# Replacements in a minibinder against a phage head closure protein

The target is a phage head closure protein from Methylophilus sp.

Target sequence: MGIPAGSLNQRVSILHNVEAGQDSFGAQQTDWQVLTTIWANVLFKNGSQMMNANREQSDLVASVRVRLNKNIKSDMRLQYRNDVYDIHSIFPSQDRSYMDIVIKTINPETEA

Starting minibinder: PVYVKEEKIDGYIARVYVYRDPVTGRYSVEVEYRGRVYPALNLDELARTLVKYAKPLSDDEINAIVNLAGDAIEEAKNQ

In silico complex, binder last:
Amino acid sequence: MGIPAGSLNQRVSILHNVEAGQDSFGAQQTDWQVLTTIWANVLFKNGSQMMNANREQSDLVASVRVRLNKNIKSDMRLQYRNDVYDIHSIFPSQDRSYMDIVIKTINPETEA
Amino acid sequence: PVYVKEEKIDGYIARVYVYRDPVTGRYSVEVEYRGRVYPALNLDELARTLVKYAKPLSDDEINAIVNLAGDAIEEAKNQ
């Protein structure tokens, strides 16, 4: 196995969108609230690992391993340190002890 | 143990004992929940142990225990 002995020793927050209505200008208010804060292993991509998984992988940044959690959905966001990311996809492990969350950069046009 | 943290999960007290190896400096845990004790060298091992040996526990219970243990380790490091 080429992966070093990893552990769930990094902290991430999962954010979910709670509709807060519209402001006085009619713009939709997006209220990203913390659903849960959990322990994770964050593996940022290197050029070869993510490049081959997606021919145009400019927005995929990391694979985040967490304990299997059915409450985390792909329409949510992930915060690691000071940065927030969109969730691209979620892959449960075969033994269902963990799942891998692939995260991507947030499109500036969709960030409120 | 160098730190102890507890939380009520599903109406039962879950208690995490955090140990620090004086030679290596590594933190490990021992979790007591619903009459059973689960030692683990890290959260990865704890999660696998709970899935394999604590099968009556729900995924939500396991997630809460793993999260409690991670919080306990972090608090022990920062005390």

Every structure and every outcome below is a prediction model's view of the interface, not a laboratory measurement.

## Asn63Leu/Glu74Asn

Both residues sit on the binder's second helix. Asn63 hydrogen-bonds to the target's Arg67 and to the backbone of its Leu68, while Glu74 lies against the target's Trp39. Is binding impaired by Asn63Leu/Glu74Asn?

Yes, the model predicts impaired binding, so the starting design remains the best. Neither new side chain is placed with confidence. Leucine cannot form side-chain hydrogen bonds, which probably hurts beside Arg67, but the pair was tried together and the blame cannot be divided.

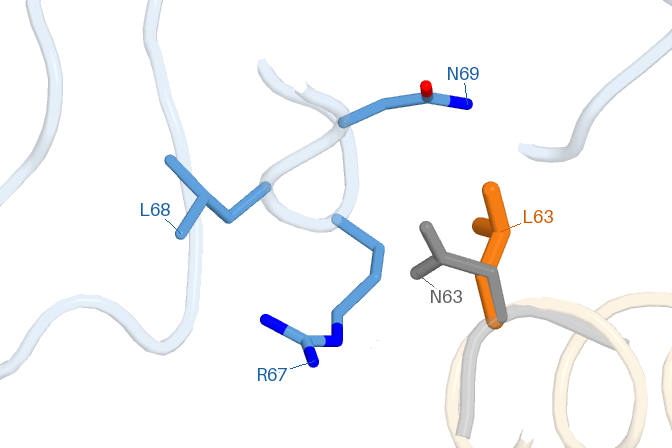
Asn63Leu laid onto the earlier design's pose, with the old side chain gray, the new one orange and target residues Arg67, Leu68 and Asn69 blue. Only one of the repeated predictions is pictured each time, with dashes for its possible hydrogen bonds; the description keeps to bonds found in a majority of the models.

## Arg48Tyr/Asp71Asn

Arg48, on the first helix, only grazes the target's Ser97. Asp71, on the second, forms a salt bridge with the target's Arg11 and a hydrogen bond to its Trp39. Would Arg48Tyr/Asp71Asn make the binder better?

Probably not; the variant is predicted to be worse, and the starting design stays in place. The model commits to no position for either new residue. Asparagine is about the size of aspartate but carries no charge, so a weakened attraction to Arg11 is a likely factor. The part played by Tyr48 is unknown.

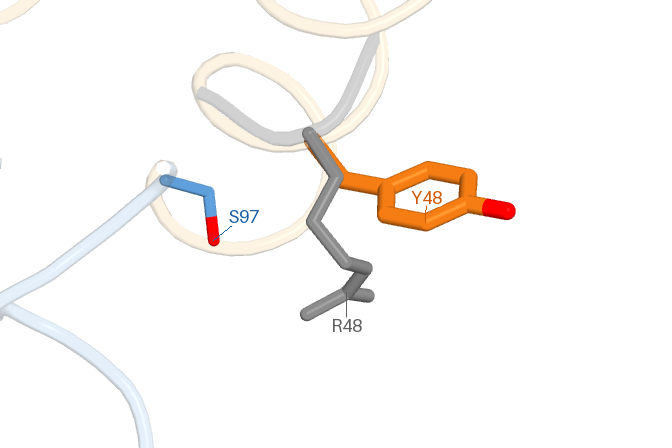
Arg48Tyr laid onto the earlier design's pose, near the target's Ser97.

## Asp71Glu

Here Asp71 is replaced alone, and the negative charge is kept. The aspartate pairs with the target's Arg11 and hydrogen-bonds to its Trp39; glutamate is one carbon longer. If Asp71Glu were made, would you call the result a stronger or weaker binder?

Weaker, according to the prediction, so the starting design is still the one to build on. The longer side chain has no reliable modelled position. Charge alone seems not to be enough here; the added length may fit poorly between two partners.

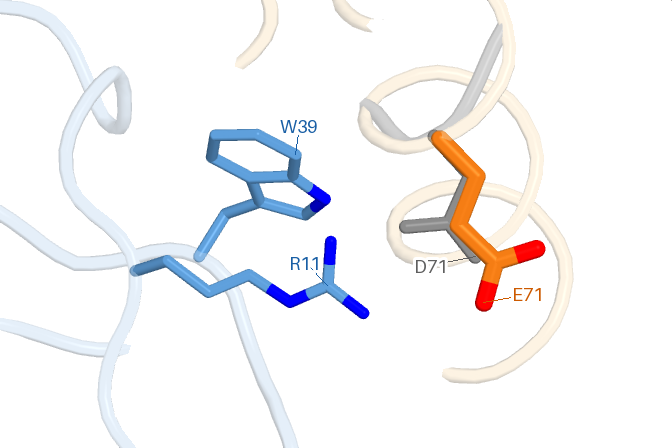
Asp71Glu laid onto the earlier design's pose, with the target's Arg11 and Trp39.

## Asn42Gln/Ala47Tyr

Asn42, in a loop just before the first helix, rests against the target's Ser7. Ala47, on that helix, has only slight contact with the target's Arg67. Does Asn42Gln/Ala47Tyr damage binding to the target?

It does; predicted binding suffers, and neither replacement is kept. The model is unsure where both new side chains go. Each is larger than the one it replaces, tyrosine greatly so, and crowding is a plausible cause. The variant cannot say which position matters more.

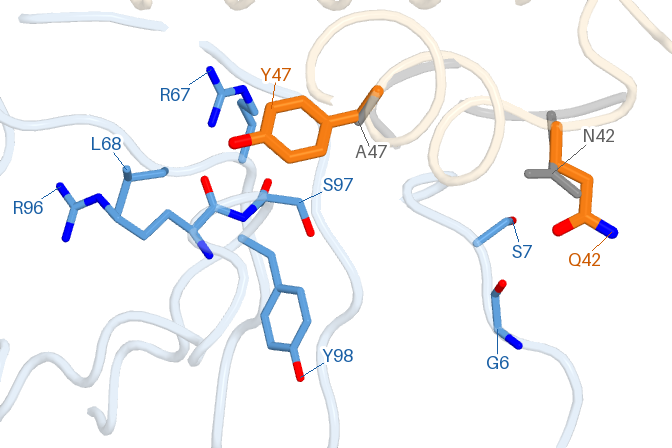
Asn42Gln and Ala47Tyr laid onto the earlier design's pose, with target residues including Ser7, Arg67 and Ser97.

## Asp44Asn/Asp59Tyr

Asp44, on the first helix, hydrogen-bonds to the backbone of the target's Leu8. Asp59, on the second, forms a salt bridge with the target's Arg67. Were the binder to carry Asp44Asn/Asp59Tyr, how would it fare against the best design so far?

Likely worse, the model predicts, which leaves the starting design unchanged. No dependable contacts can be read for either new residue. Both replacements remove a negative charge, and the loss opposite Arg67 probably counts, though the two effects are not separated.

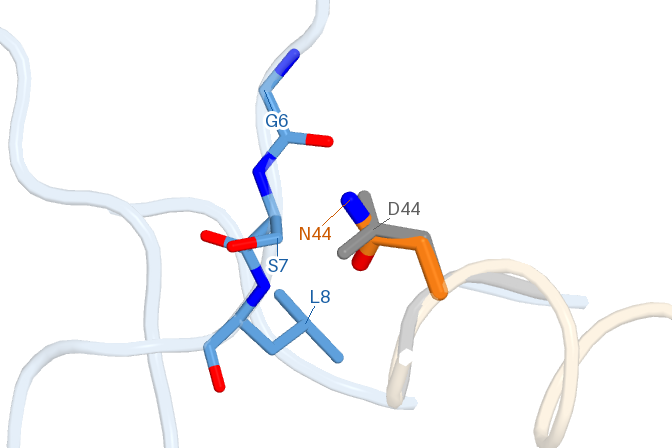
Asp44Asn laid onto the earlier design's pose, with the target's Gly6, Ser7 and Leu8.

## Ile62Leu

Ile62 lies on the second helix, against the target's Arg67. Leucine has the same number of carbons, branched differently. What change in predicted affinity results from Ile62Leu?

Predicted affinity rises, and Ile62Leu is carried forward. Leu62 still rests against Arg67, so its own contact does not explain the gain. Elsewhere, the binder's Arg26 now touches the target's Pro4, Asp44 adds a hydrogen bond to the backbone of Ser7, and Asp59 also lies against Lys70. Perhaps the new shape lets the binder settle slightly differently.

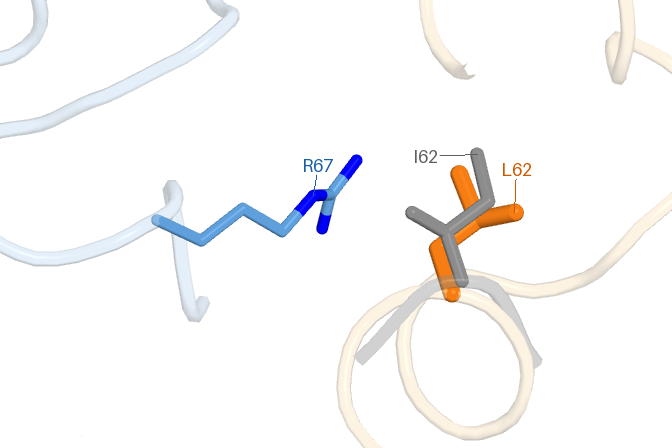
Ile62Leu beside the target's Arg67.

## Asp59Trp

In the best design so far, Asp59 forms salt bridges with the target's Arg67 and Lys70 and lies against Lys70 as well. Is binding impaired by Asp59Trp?

Yes, and severely, by the model's estimate; Asp59 stays. The tryptophan is given no trustworthy position. It is bulky and uncharged, so it cannot replace the aspartate's attraction to two positively charged target residues, which is the likely reason.

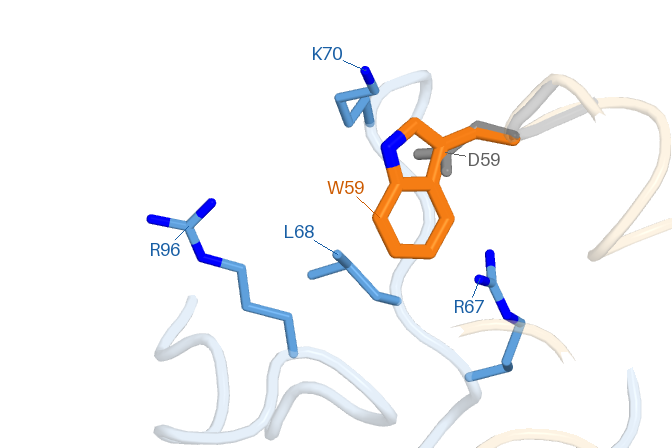
Asp59Trp laid onto the earlier design's pose, with the target's Arg67, Leu68, Lys70 and Arg96.

## Arg36Lys

Arg36 sits on a strand of the binder and has no steady contact with the target. Would Arg36Lys make the binder better?

Probably not; the prediction looks unchanged, and the replacement is not carried forward. Lys36 also has no steady target contact. The positive charge is kept at a position away from the interface, which fits the flat result. Arg48's contact with the target's Ser97 disappears in this model, without visible cost.

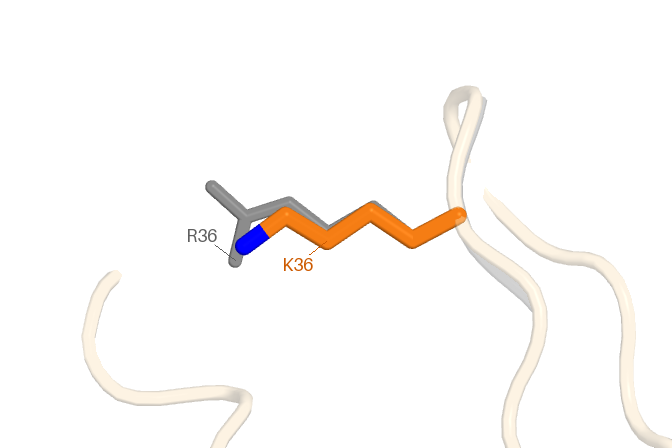
Arg36Lys, with no target residue close enough to be drawn.

## Val51Met

Val51, on the first helix, rests against the target's Ser97. If Val51Met were made, would you call the result a stronger or weaker binder?

Weaker, and by a wide margin in the prediction, so valine is retained. The model offers no firm placement for the methionine. Both residues are nonpolar, which points to size: the longer, more flexible side chain may not fit where the compact valine does.

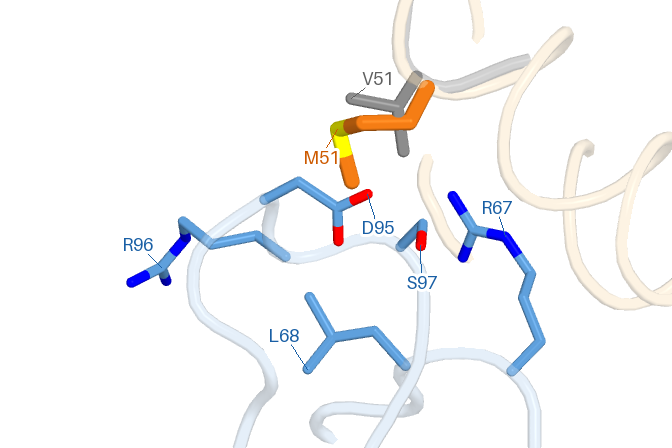
Val51Met near target residues Arg67, Leu68, Asp95, Arg96 and Ser97.

## Arg26Glu

Arg26 is on a strand of the binder and lies against the target's Pro4 and Ala5. The replacement turns a positive charge into a negative one. Does Arg26Glu damage binding to the target?

It does; binding is predicted to weaken, and Arg26 remains. Glu26 has no steady contact with the target. Glutamate is shorter than arginine, so it may simply not reach Pro4 and Ala5, although the reversed charge could also contribute.

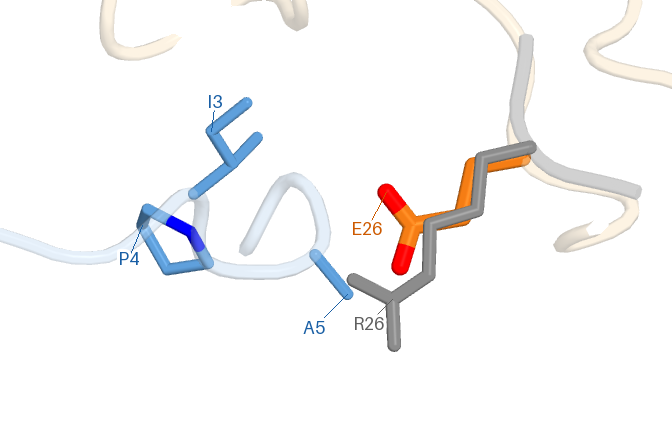
Arg26Glu near the target's Ile3, Pro4 and Ala5.

## Asn42Glu/Asp60Glu

In the best design so far, loop residue Asn42 hydrogen-bonds to the backbone of the target's Pro4 and rests against Gly6. Asp60, on the second helix, hydrogen-bonds to the target's Asn71. Were the binder to carry Asn42Glu/Asp60Glu, how would it fare against that design?

Likely far worse, as modelled, so both original residues stay. Neither glutamate has a clear set of contacts. Both new side chains are longer, and Glu42 also brings a charge to a neutral position; either change could disturb these contacts, and the variant does not separate them.

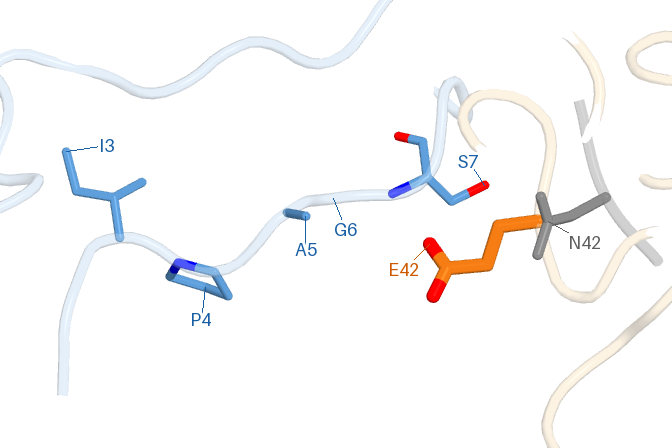
Asn42Glu near target residues Ile3, Pro4, Ala5, Gly6 and Ser7.

## Asn63His

Asn63 is now replaced alone. It hydrogen-bonds to the target's Arg67 and to the backbone of Leu68, and rests against Asn69. What change in predicted affinity results from Asn63His?

Predicted affinity falls, and asparagine is kept. The histidine's position is unclear to the model. Histidine can also form hydrogen bonds, so polarity by itself does not appear to be sufficient; its bulkier ring may not fit the space asparagine occupies.

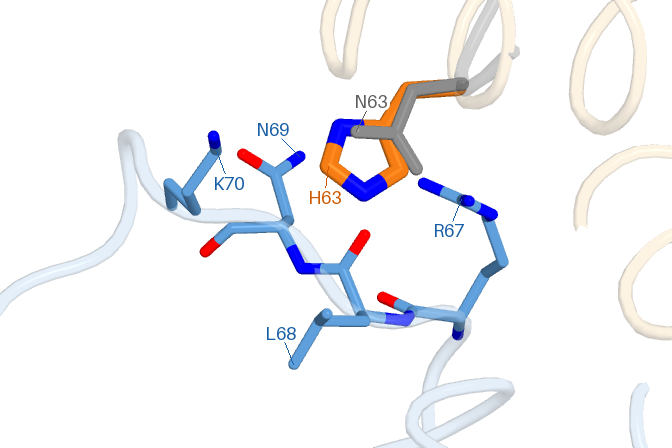
Asn63His laid onto the earlier design's pose, with the target's Arg67, Leu68, Asn69 and Lys70.

## Arg48His/Asp60Gln

Arg48 lies against the target's Ser97, and Asp60 hydrogen-bonds to its Asn71. Is binding impaired by Arg48His/Asp60Gln?

Yes, strongly, in the model's judgment, and the best design so far stands. Neither new side chain can be located with confidence. Glutamine is longer than aspartate and uncharged, which may cost the contact with Asn71, but the share due to His48 cannot be told.

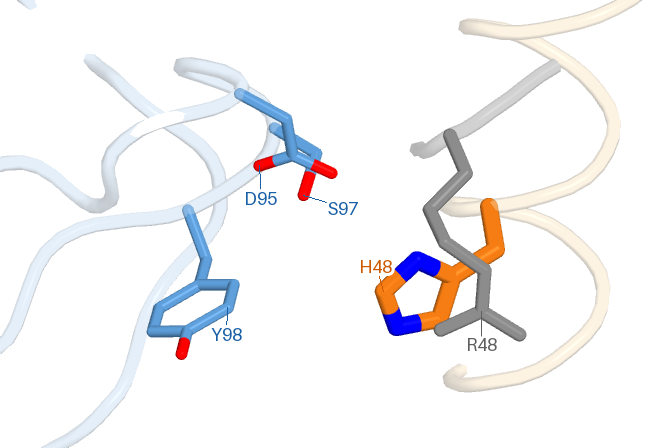
Arg48His near the target's Asp95, Ser97 and Tyr98.

## Asp44Ser/Asp71Phe

Asp44 lies against the target's Gly6 and Ser7, and hydrogen-bonds to Ser7 and to the backbone of both Ser7 and Leu8. Asp71 keeps its salt bridge with Arg11 and its hydrogen bond to Trp39. Would Asp44Ser/Asp71Phe make the binder better?

Probably not; it looks much worse in the prediction, and both aspartates stay. The model settles on no arrangement for either new residue. Phenylalanine has neither the charge to pair with Arg11 nor a polar side chain to hydrogen-bond with Trp39, a likely part of the loss.

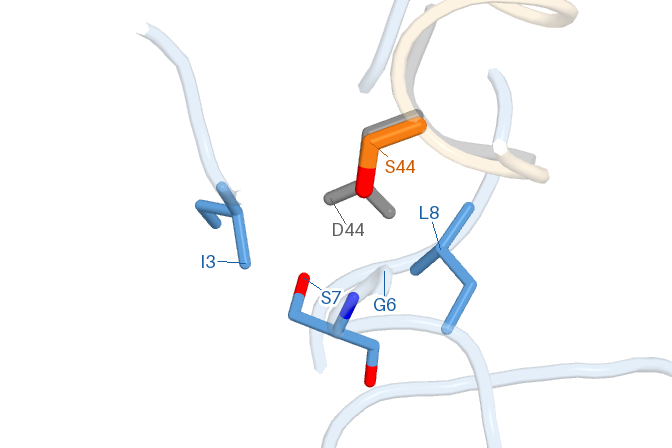
Asp44Ser laid onto the earlier design's pose, with the target's Ile3, Gly6, Ser7 and Leu8.

## Asp44Ser

The same serine now comes without any change at Asp71. It replaces an aspartate that touches the target's Gly6 and Ser7 and hydrogen-bonds around Ser7 and Leu8. If Asp44Ser were made, would you call the result a stronger or weaker binder?

Weaker, the model predicts, so Asp44 remains. The new contacts are again uncertain. Serine is polar but shorter and uncharged, and probably cannot maintain so many hydrogen bonds. This replacement is predicted to be harmful even on its own.

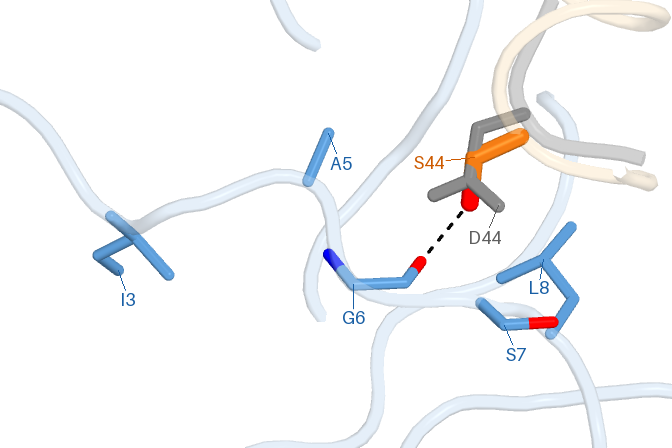
Asp44Ser near the target's Ile3, Ala5, Gly6, Ser7 and Leu8.

## Leu41Ile/Leu43Val

Leu41, in the loop before the first helix, has slight contact with the target's Pro4. Leu43, at the start of that helix, rests against the target's Leu8 and Trp39. Does Leu41Ile/Leu43Val damage binding to the target?

It does, and the predicted loss is large; both leucines are kept. The model has no settled view of either new side chain. Valine is smaller than leucine, so it may fill the space beside Leu8 and Trp39 less well, though Ile41 could share the blame.

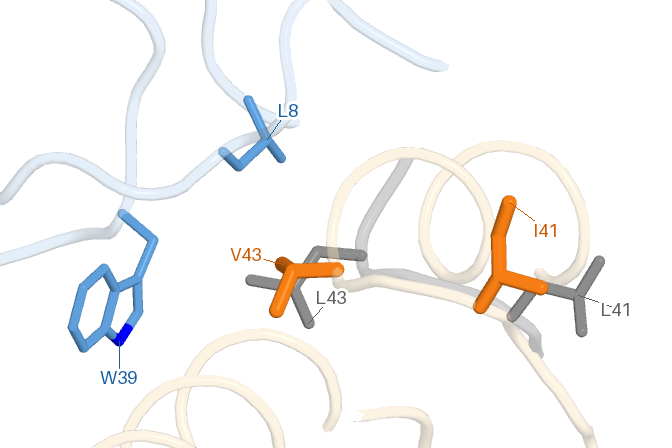
Leu41Ile and Leu43Val, with the target's Leu8 and Trp39.

## Ala47Asn/Lys77Gln

Ala47, on the first helix, has slight contact with the target's Arg67 and Ser97. Lys77, near the end of the second helix, has no steady target contact. Were the binder to carry Ala47Asn/Lys77Gln, how would it fare against the best design so far?

Likely far better, by the model's estimate, and both replacements are carried forward. Asn47 hydrogen-bonds to Arg67 and to the backbone of Ser97, and rests against Arg67. Gln77 still lacks a steady contact. Elsewhere, Glu74 gains a salt bridge with the target's Arg11, while Arg26, Arg48 and Asp59 lose their contacts with Pro4, Ser97 and Lys70 respectively, though Asp59 keeps its salt bridge with Arg67. The contacts suggest that a small polar side chain suits position 47, but the pair was not split, so Gln77 may contribute.

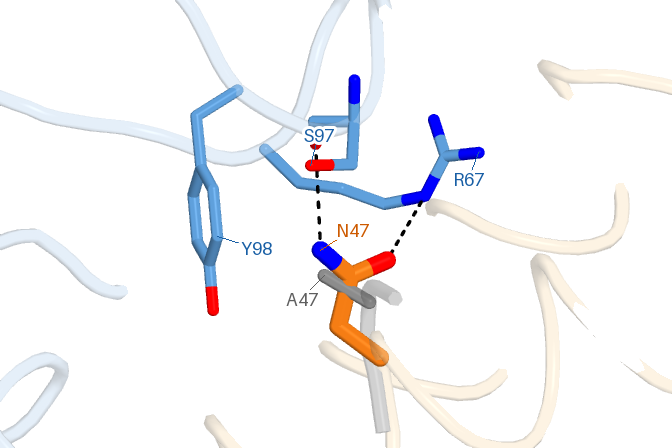
Ala47Asn with the target's Arg67, Ser97 and Tyr98.

## The best design overall

The best design carries Ala47Asn, Ile62Leu and Lys77Gln, and is predicted to bind far better than the starting one.

Final design: PVYVKEEKIDGYIARVYVYRDPVTGRYSVEVEYRGRVYPALNLDELNRTLVKYAKPLSDDELNAIVNLAGDAIEEAQNQ

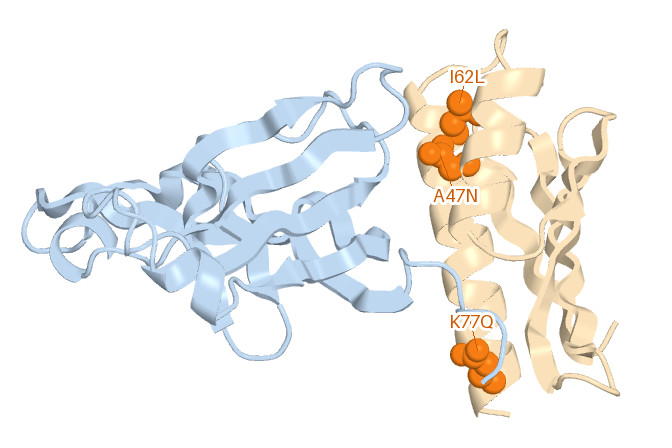
The whole final complex, with the target pale blue, the binder pale orange and the side chains that differ from the start as orange spheres.

## What this target wants from a binder

The predictions favor negative charge opposite the target's Arg11 and Arg67. Asp71 serves the first, and its length seems to matter too, since glutamate alone is predicted to be worse. Asp59 serves the second; tryptophan there is predicted to be very harmful.

They also favor compact polar side chains that hydrogen-bond. Asp44 does this around Ser7 and Leu8, and Asn63 at Arg67 and Leu68; replacing either one alone lowers the prediction. Asn47 appears to do the same at Arg67 and Ser97, though its benefit was seen only alongside Gln77. Asn42 and Asp60 look worth keeping, but they were changed only in pairs.

Nonpolar contacts call for a close fit. Val51 suits the surface by Ser97 better than methionine does, and Leu62 is preferred to isoleucine beside Arg67. Leu43 probably matters against Leu8 and Trp39, with the doubt that Leu41 changed at the same time.

Avoid bulky aromatic residues in place of the aspartates, longer side chains where a short one already fits, and glutamate at position 26. The contacts of Arg26 and Arg48 are absent from the best model, so they seem less essential than those of the two helices' aspartates and asparagines.